A nanobody against a DUF930 domain-containing protein

The starting design was a 113-residue nanobody, modelled against a DUF930 domain-containing protein from Hyphomicrobiales.

Target sequence: MIALSLLAPSLVPRSFADDARTRASLQRLDLQMRLEQVCDLEAMERIGHETSLYRPDRAKSDVISHPKHLGDILSASGAAFRSGGRWYALSFICKASADHLKVLTFDYRIGDVIPEAKWTDYGLWR

Starting nanobody: QVQLQESGGGLVQPGGSLRLSCAASGTHARLYSSGWYRQAPGKERELVASIDAFGSTKYAESVEGRFTISRDNVKNTLYLQMNSLKPEDTAMYYCRDRIYDSWGQGTQVTVSS

Computed backbone of the complex, before any changes:
């Protein structure tokens, strides 16, 4: 009896934006929403790789305040990410390619934990 | 688009100081991630100092402790304070904005031995 249902180990995308499934999902969005989504994905990847303290599993650019769209640049002073069941304030400047499928530059600063009492008002969840 | 204009270069003796300025202009001109680069004759352009959109700085090892990068977000101006200048600091100095990938025309710094 050979009941081995292991998946093929041959896929390892470098980032969410490079994954074919991720690209297809991004392409279904209008350019404004696409820019927000590709930048949120980059935030999670960068924070997870560049810090030892955080393992982000969600990021949102439109939390504490609305992000500013400047063409292919997203300026998010009121963003947030989730790590270890907590949400943290996040600021970032993100520039993407013209089709908004690839992040070209990304600067960020991690802020304080967002008090759980604020989560509902910010549209955040556990 | 951002237009960048450097100023403040010149001739200075070893041990002297100069302050370079880089003024940004254009529609909604704002410096984000930006920096100073230099190129001596016959050499590749190299990073001297950078400052990201949130004020985090980075310096080439050869200038650390002697040079200070700063940015005035009201005037949209990038600065490089250069102290304890050495003949090897002689180069054309360029301002760059990494977000718009814009460069200035350069300002010459010459440290006479």
């Amino acid at each position: 009896m050979i009941a081995l249902s292991l998946l093929a180990p041959s896929l390892v995308p470098r980032s969410f934006a490079d994954d074919a499934r991720t690209r297809a999902s991004l392409q279904r969005l209008d350019l404004q929403m696409r820019l927000e989504q590709v930048c949120d994905l980059e935030a999670m990847e960068r924070i997870g790789h560049e810090t030892s303290l955080y393992r982000p599993d969600r990021a949102k650019s439109d939390v504490i305040s609305h992000p500013k769209h400047l063409g292919d640049i997203l300026s998010a002073s009121g963003a947030a990410f989730r790590s270890g069941g907590r949400w943290y304030a996040l600021s970032f400047i993100c520039k993407a390619s013209a089709d908004h499928l690839k992040v070209l530059t990304f600067d960020y600063r991690i802020g304080d934990v967002i008090p759980e009492a604020k989560w509902t008002d910010y549209g955040l969840w556990r | 688009q951002v237009q960048l204009q450097e100023s403040g270069g010149g001739l200075v003796q070893p041990g002297g100081s100069l302050r370079l300025s880089c003024a940004a202009s254009g529609t909604h001109a704002r410096l984000y991630s930006s920096g100073w680069y230099r190129q001596a004759p016959g050499k590749e352009r190299e990073l001297v100092a950078s400052i990201d959109a949130f004020g985090s700085t980075k310096y080439a090892e050869s200038v650390e402790g002697r040079f200070t990068i700063s940015r005035d977000n009201v005037k949209n101006t990038l600065y490089l304070q250069m102290n304890s200048l050495k003949p090897e600091d002689t180069a054309m100095y360029y301002c760059r904005d990494r977000i718009y990938d814009s460069w200035g025309q350069g300002t010459q710094v010459t440290v006479s031995s």

Every structure and binding outcome here was computed, and nothing was measured. Residues are numbered sequentially along each chain, not by an antibody scheme.

The nanobody sat on a surface made mostly of strands. In CDR1, its Tyr32 rested on target Ile93. In CDR2, Ala53 touched target Ile93 and Asp107, Phe54 lay across target residues 91 to 93 and 107 to 109, and Asp52 sat near the like charge of target Asp107. In CDR3, Ile99 and Tyr100 leaned on target Ile73, and the backbone of Ile99 hydrogen-bonded to target Lys95.

With S34T/I99Y swapped in, the nanobody ended up a stronger predicted binder. Position 34 in CDR1 had no steady target contact before or after. Tyr99 kept the contacts of the isoleucine and spread onto target Ile93, Lys95, Thr105 and Asp107, hydrogen-bonding to Asp107 and to the backbones of Ile93 and Asp107. Binder Arg98 gained a salt bridge to that aspartate and Asp52 no longer crowded it, although Ala53 lost some contacts. A ring tipped with a hydroxyl plausibly suited this partly greasy, partly polar patch, but this mutant could not separate the two mutations. It became the baseline.

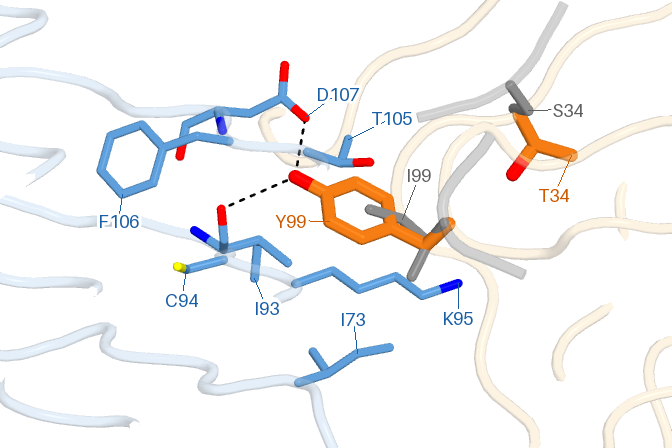
I99Y and S34T near target Ile73, Ile93, Lys95 and Asp107, with old side chains in gray, new ones in orange and target residues in blue. In every panel, a dashed line is a polar contact in that particular model; only those that persist from model to model count as bonds in the text.

Taken alone, F54L was predicted to bind far less tightly than the baseline. Leucine touched the same target residues as phenylalanine, Ser91, Asp107, Tyr108 and Arg109, and kept the backbone hydrogen bond to Arg109. Elsewhere, binder Asp52 moved back toward target Asp107, and Tyr99 lost its bond to that residue's backbone. These small shifts hardly explained so large a drop; perhaps a flat ring covered the strands better than a branched chain.

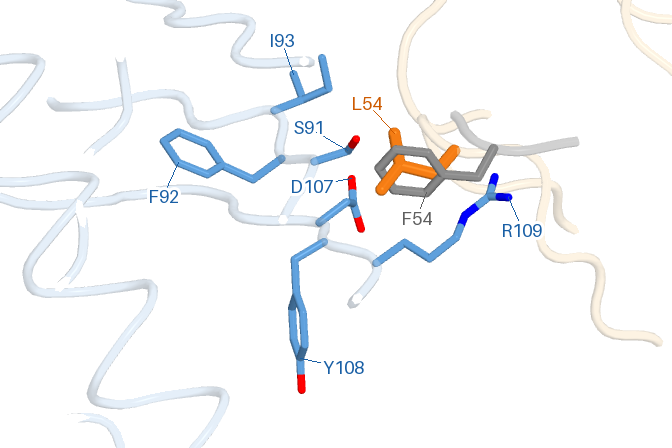
F54L beside target Ser91, Asp107, Tyr108 and Arg109.

Y32F/D101W was expected to leave binding about as it was. Phe32 kept the tyrosine's contacts with target Ile73 and Ile93 and added Leu70. In CDR3, Asp101 had formed a salt bridge with target Lys95, whereas Trp101 lay against target Leu104. The added hydrophobic contact may have offset the lost charge pair, or both changes may have mattered little. Neither was kept.

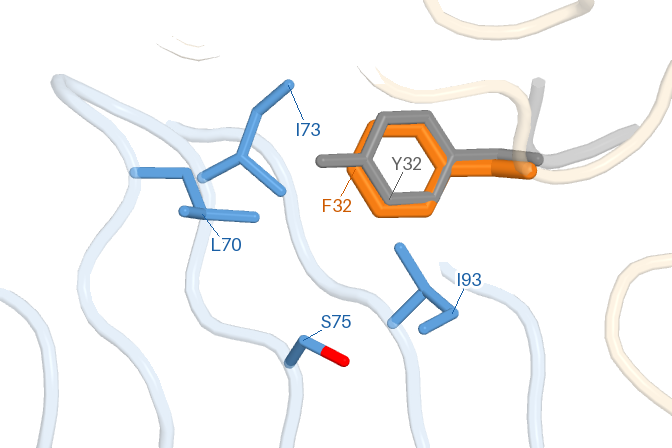
Y32F with target Leu70, Ile73, Ser75 and Ile93.

Introducing Y32I gave no real shift in predicted binding. The smaller side chain held on to target Ile93 but let go of Ile73, and binder Asp52 again approached target Asp107. An aromatic ring was apparently not essential at position 32. The baseline stood.

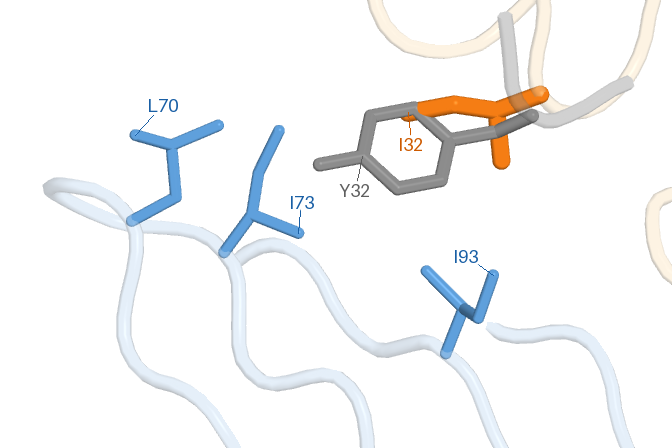
Y32I near target Leu70, Ile73 and Ile93.

Swapping in F54Q left a far weaker predicted binder. The nanobody could not be placed reliably on the target, so there were no new contacts to read. A flexible, polar amide was probably a poor substitute for the ring that had covered target Ser91 and Asp107 through Arg109. Phe54 stayed.

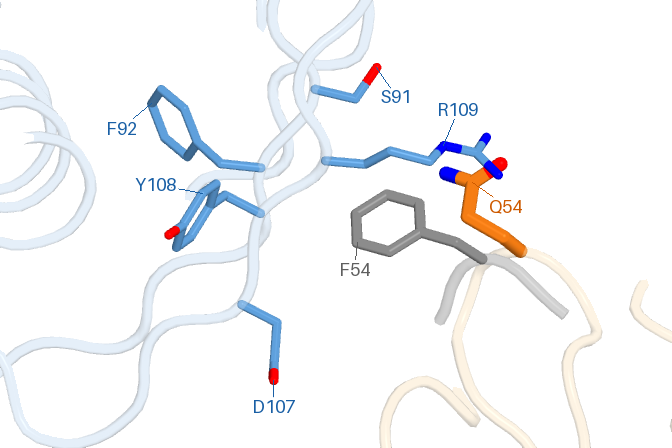
F54Q laid onto the baseline pose, with target Ser91, Asp107, Tyr108 and Arg109.

On its own, Y32V was modelled as binding far less tightly than the baseline and was dropped. No dependable pose emerged to show what became of the tyrosine's contacts with target Ile73 and Ile93. Valine is only one carbon smaller than the tolerated isoleucine, so it may have fallen just short of that hydrophobic surface, though the size of the loss remained unexplained.

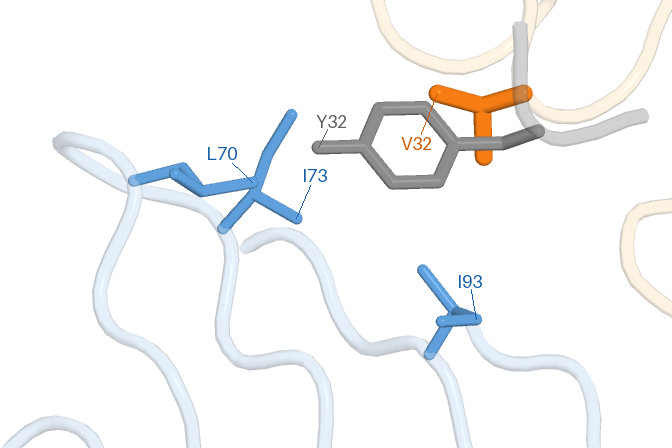
Y32V alongside target Leu70, Ile73 and Ile93.

Y32W/Y99G was expected to weaken binding greatly and was not kept. Its placement was too uncertain to interpret. Glycine removed the ring and hydroxyl with which Tyr99 had engaged target Ile93 and Asp107, and probably loosened CDR3, while tryptophan added bulk in CDR1. Either mutation could have been responsible on this evidence.

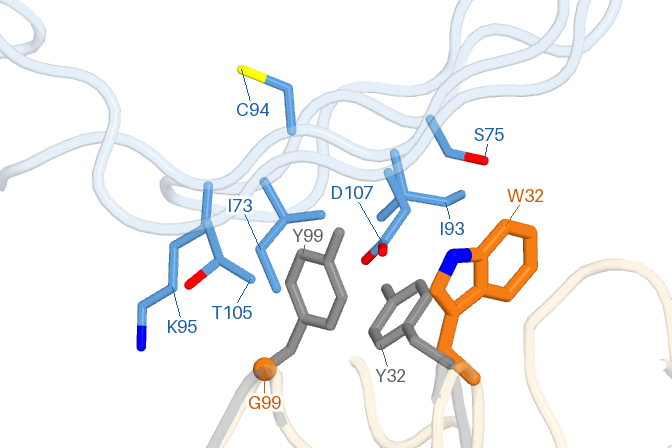
Y32W/Y99G superimposed on the baseline pose, with target Ile73, Ser75, Ile93, Lys95 and Asp107.

Introducing Y32W by itself brought an improvement in predicted binding. Where tyrosine had reached target Ile73 and Ile93, the larger indole also covered Leu70 and Ser75, likely burying more of this mostly hydrophobic patch. That pointed to Y99G as the damaging part of the previous pair. Trp32 joined the baseline.

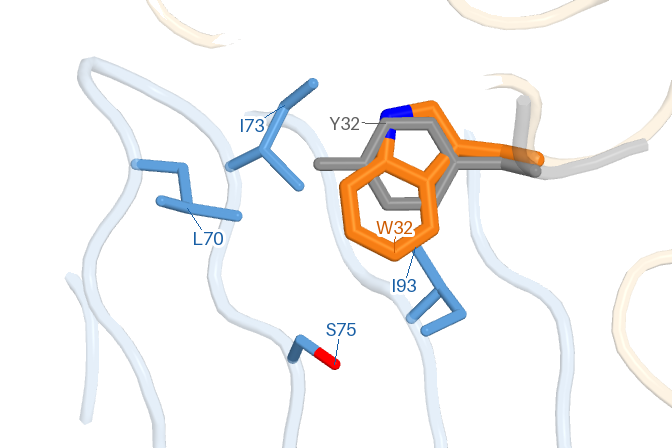
Y32W with target Leu70, Ile73, Ser75 and Ile93.

With Y100L swapped in, the nanobody was predicted to bind much like the baseline. Tyr100 in CDR3 had only grazed target Ile73 and Lys95, and leucine made no lasting contact. Binder Phe54 picked up target Phe92, while binder His28 slipped off target Leu70. Position 100 seemed peripheral, and the tyrosine was retained.

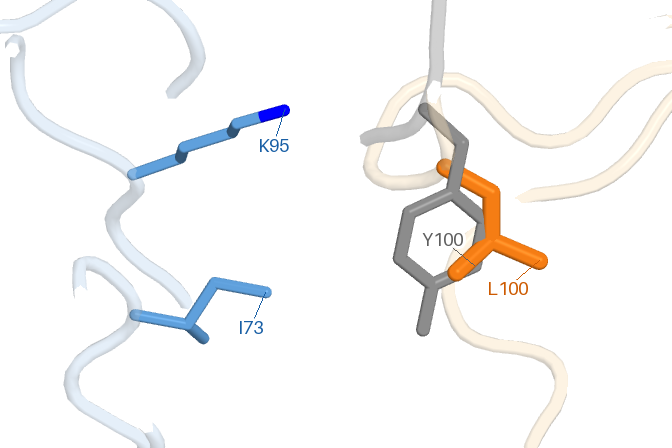
Y100L near target Ile73 and Lys95.

Taken as a pair, W32F/Y99I was computed to bind far less tightly than the baseline. Phe32 held only target Ile93 out of the patch that tryptophan had covered. Ile99 touched target Ile73 and Ile93 but made none of the tyrosine's hydrogen bonds. Binder Ser33 found a hydrogen bond to target Asp107, but the like charge of binder Asp52 returned there too. Shrinking both side chains probably uncovered too much of the site, and the pair was set aside.

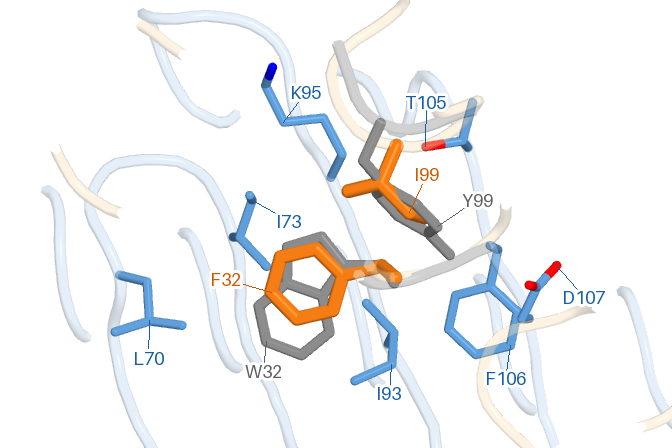
W32F/Y99I with target Leu70, Ile73, Ile93, Lys95 and Asp107.

H28F/Y99I was expected to weaken binding. His28 in CDR1 had rested on target Leu70, whereas Phe28 found no steady partner. Ile99 preserved much of the packing and the backbone hydrogen bond to target Lys95, but lost the bonds to target Ile93 and Asp107. Binder Trp32 also came off target Ile73. The missing hydroxyl was a plausible cause, though a contribution from H28F could not be excluded. The baseline was unchanged.

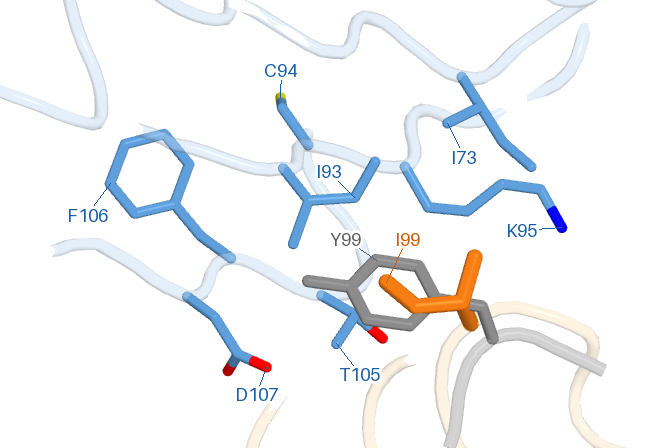
Y99I among target Ile73, Ile93, Lys95, Thr105 and Asp107.

Introducing A53P produced a gain in computed binding. Ala53 in CDR2 had by then only brushed target Ile93, while proline settled against both Ile93 and Asp107. Its ring adds nonpolar surface and restricts the backbone, so it may have both filled a gap and steadied the loop carrying Phe54. Pro53 was carried into the baseline.

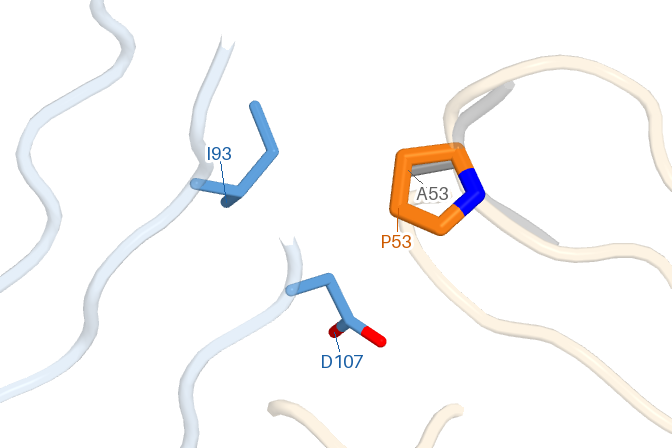
A53P beside target Ile93 and Asp107.

Once F54V was swapped in, the design ended up a much weaker binder in the prediction, with no trustworthy pose. Valine is short and branches next to the backbone, so it probably could not span target Ser91, Tyr108 and Arg109 as phenylalanine had. The mutation was discarded.

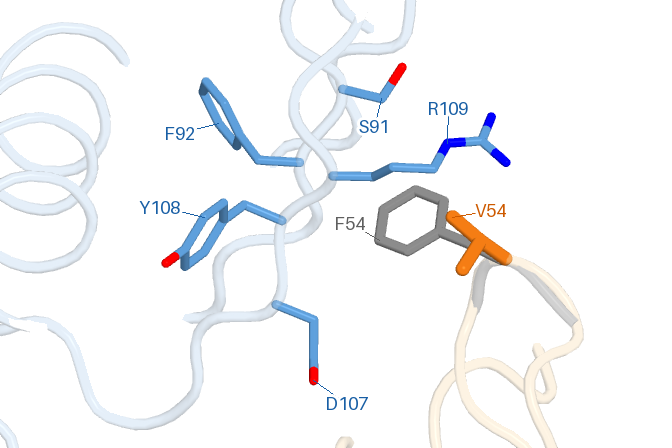
F54V overlaid on the baseline pose, with target Ser91, Asp107, Tyr108 and Arg109.

By itself, F54Y was predicted to bind far less tightly than the baseline. Tyrosine kept the phenylalanine's packing partners and even added hydrogen bonds to the backbone of target Ser91 and Phe92, so the contacts did not explain the loss. One possibility was that stripping water from the hydroxyl and fitting it against the strand cost more than those bonds returned. Phe54 was kept.

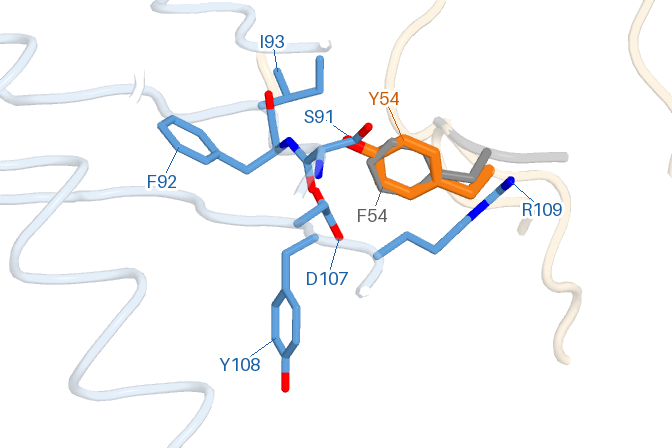
F54Y with target Ser91, Phe92, Asp107, Tyr108 and Arg109.

Y99I was expected to weaken binding sharply and was not adopted. Isoleucine still touched target Ile73 and Lys95 and kept the backbone bond to Lys95, but it lost Ile93, Cys94, Thr105 and Asp107, along with the tyrosine's other hydrogen bonds. Binder Trp32 and Arg98 also gave up some packing. Because Thr34 remained, this reversion isolated the value of Tyr99 and supported it as the likely source of the gain from S34T/I99Y.

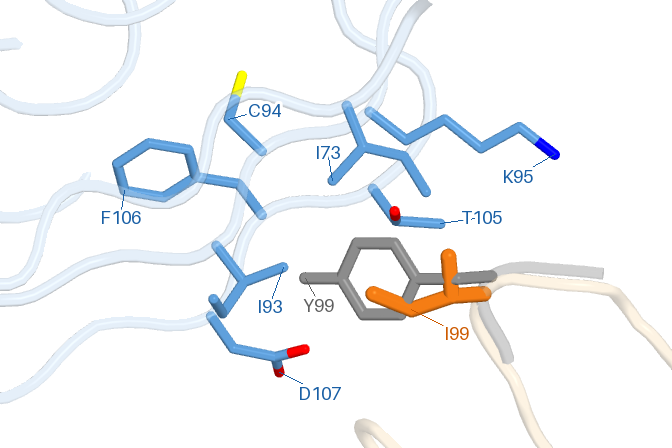
Y99I near target Ile73, Ile93, Cys94, Lys95, Thr105 and Asp107.

Introducing R30K/F54I led to a steep decline in predicted binding, and the pose could not be trusted. Arg30 in CDR1 had lain on target Leu70, close to the like charge of target Lys68, and lysine kept that positive charge. Isoleucine took away the ring at position 54. The other replacements of Phe54 made F54I the likelier cause, but R30K was not isolated. Neither was retained.

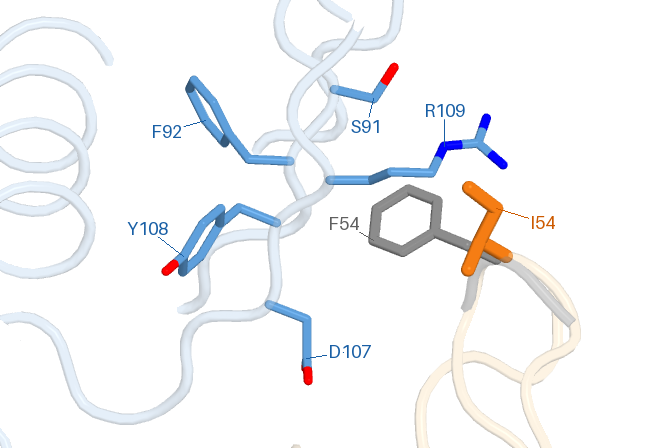
F54I laid onto the baseline pose, beside target Ser91, Asp107, Tyr108 and Arg109.

Swapping in Y99W/Y100F made for a far weaker modelled binder, without a reliable placement. Tyr100 had only skimmed target Ile73 and Lys95 and had tolerated leucine, so suspicion fell on Trp99, although the pair could not prove it. An indole is wider than a phenol and lacks its hydroxyl, and it may not have fitted between target Ile93 and Asp107. The baseline held.

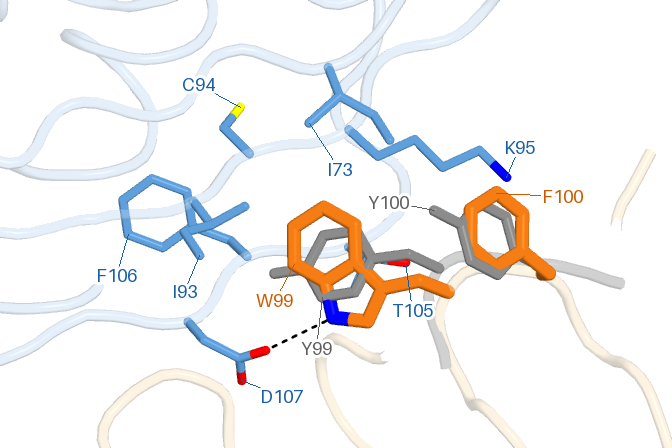
Y99W/Y100F with target Ile73, Ile93, Lys95, Thr105 and Asp107.

Taken alone, Y99K was computed to bind far less tightly than the baseline and gave no credible pose. Lysine could in principle have paired with target Asp107, but it offered no flat surface for target Ile73 and Ile93, and it may have brought a positive charge too near target Lys95. Tyr99 stayed.

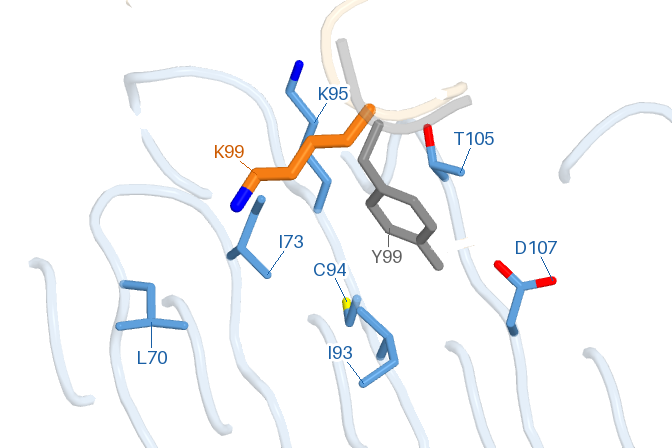
Y99K superimposed on the baseline pose, with target Ile73, Ile93, Lys95 and Asp107.

The best design overall carried Y32W/S34T/A53P/I99Y. It was predicted to bind far better than the starting nanobody, with moderate confidence in the modelled interface.

Final nanobody: QVQLQESGGGLVQPGGSLRLSCAASGTHARLWSTGWYRQAPGKERELVASIDPFGSTKYAESVEGRFTISRDNVKNTLYLQMNSLKPEDTAMYYCRDRYYDSWGQGTQVTVSS

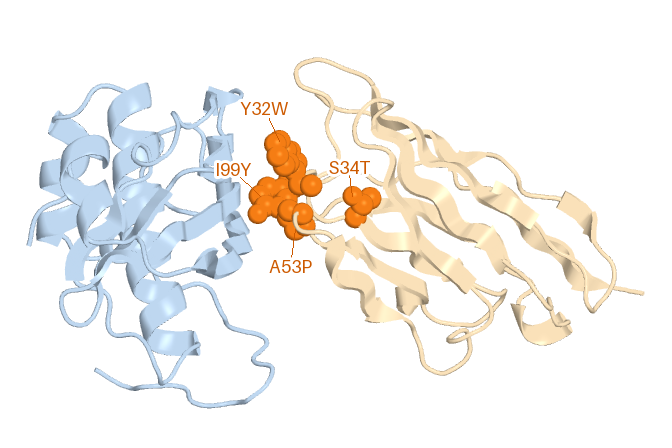
The whole final complex, with the target in pale blue, the binder in pale orange and the side chains changed by Y32W/S34T/A53P/I99Y as orange spheres.

The predictions favored a binder that laid three aromatic side chains on the target's strands, one from each CDR. At position 99 they favored tyrosine, which packed over target Ile73, Ile93 and their neighbors and hydrogen-bonded to Asp107 and the strand backbone. At position 54 they favored phenylalanine, lying over target Ser91 and Asp107 through Arg109. Position 32 was more forgiving, but tryptophan did best on the hydrophobic patch of target Leu70, Ile73 and Ile93. Proline at position 53 added to these anchors, and the better designs had binder Arg98 paired with target Asp107 and binder Asp52 away from it, while position 100 seemed to matter little. The predictions argued against shrinking position 32 to valine and against every replacement tried for Tyr99 or Phe54, even a tyrosine at 54 that added hydrogen bonds.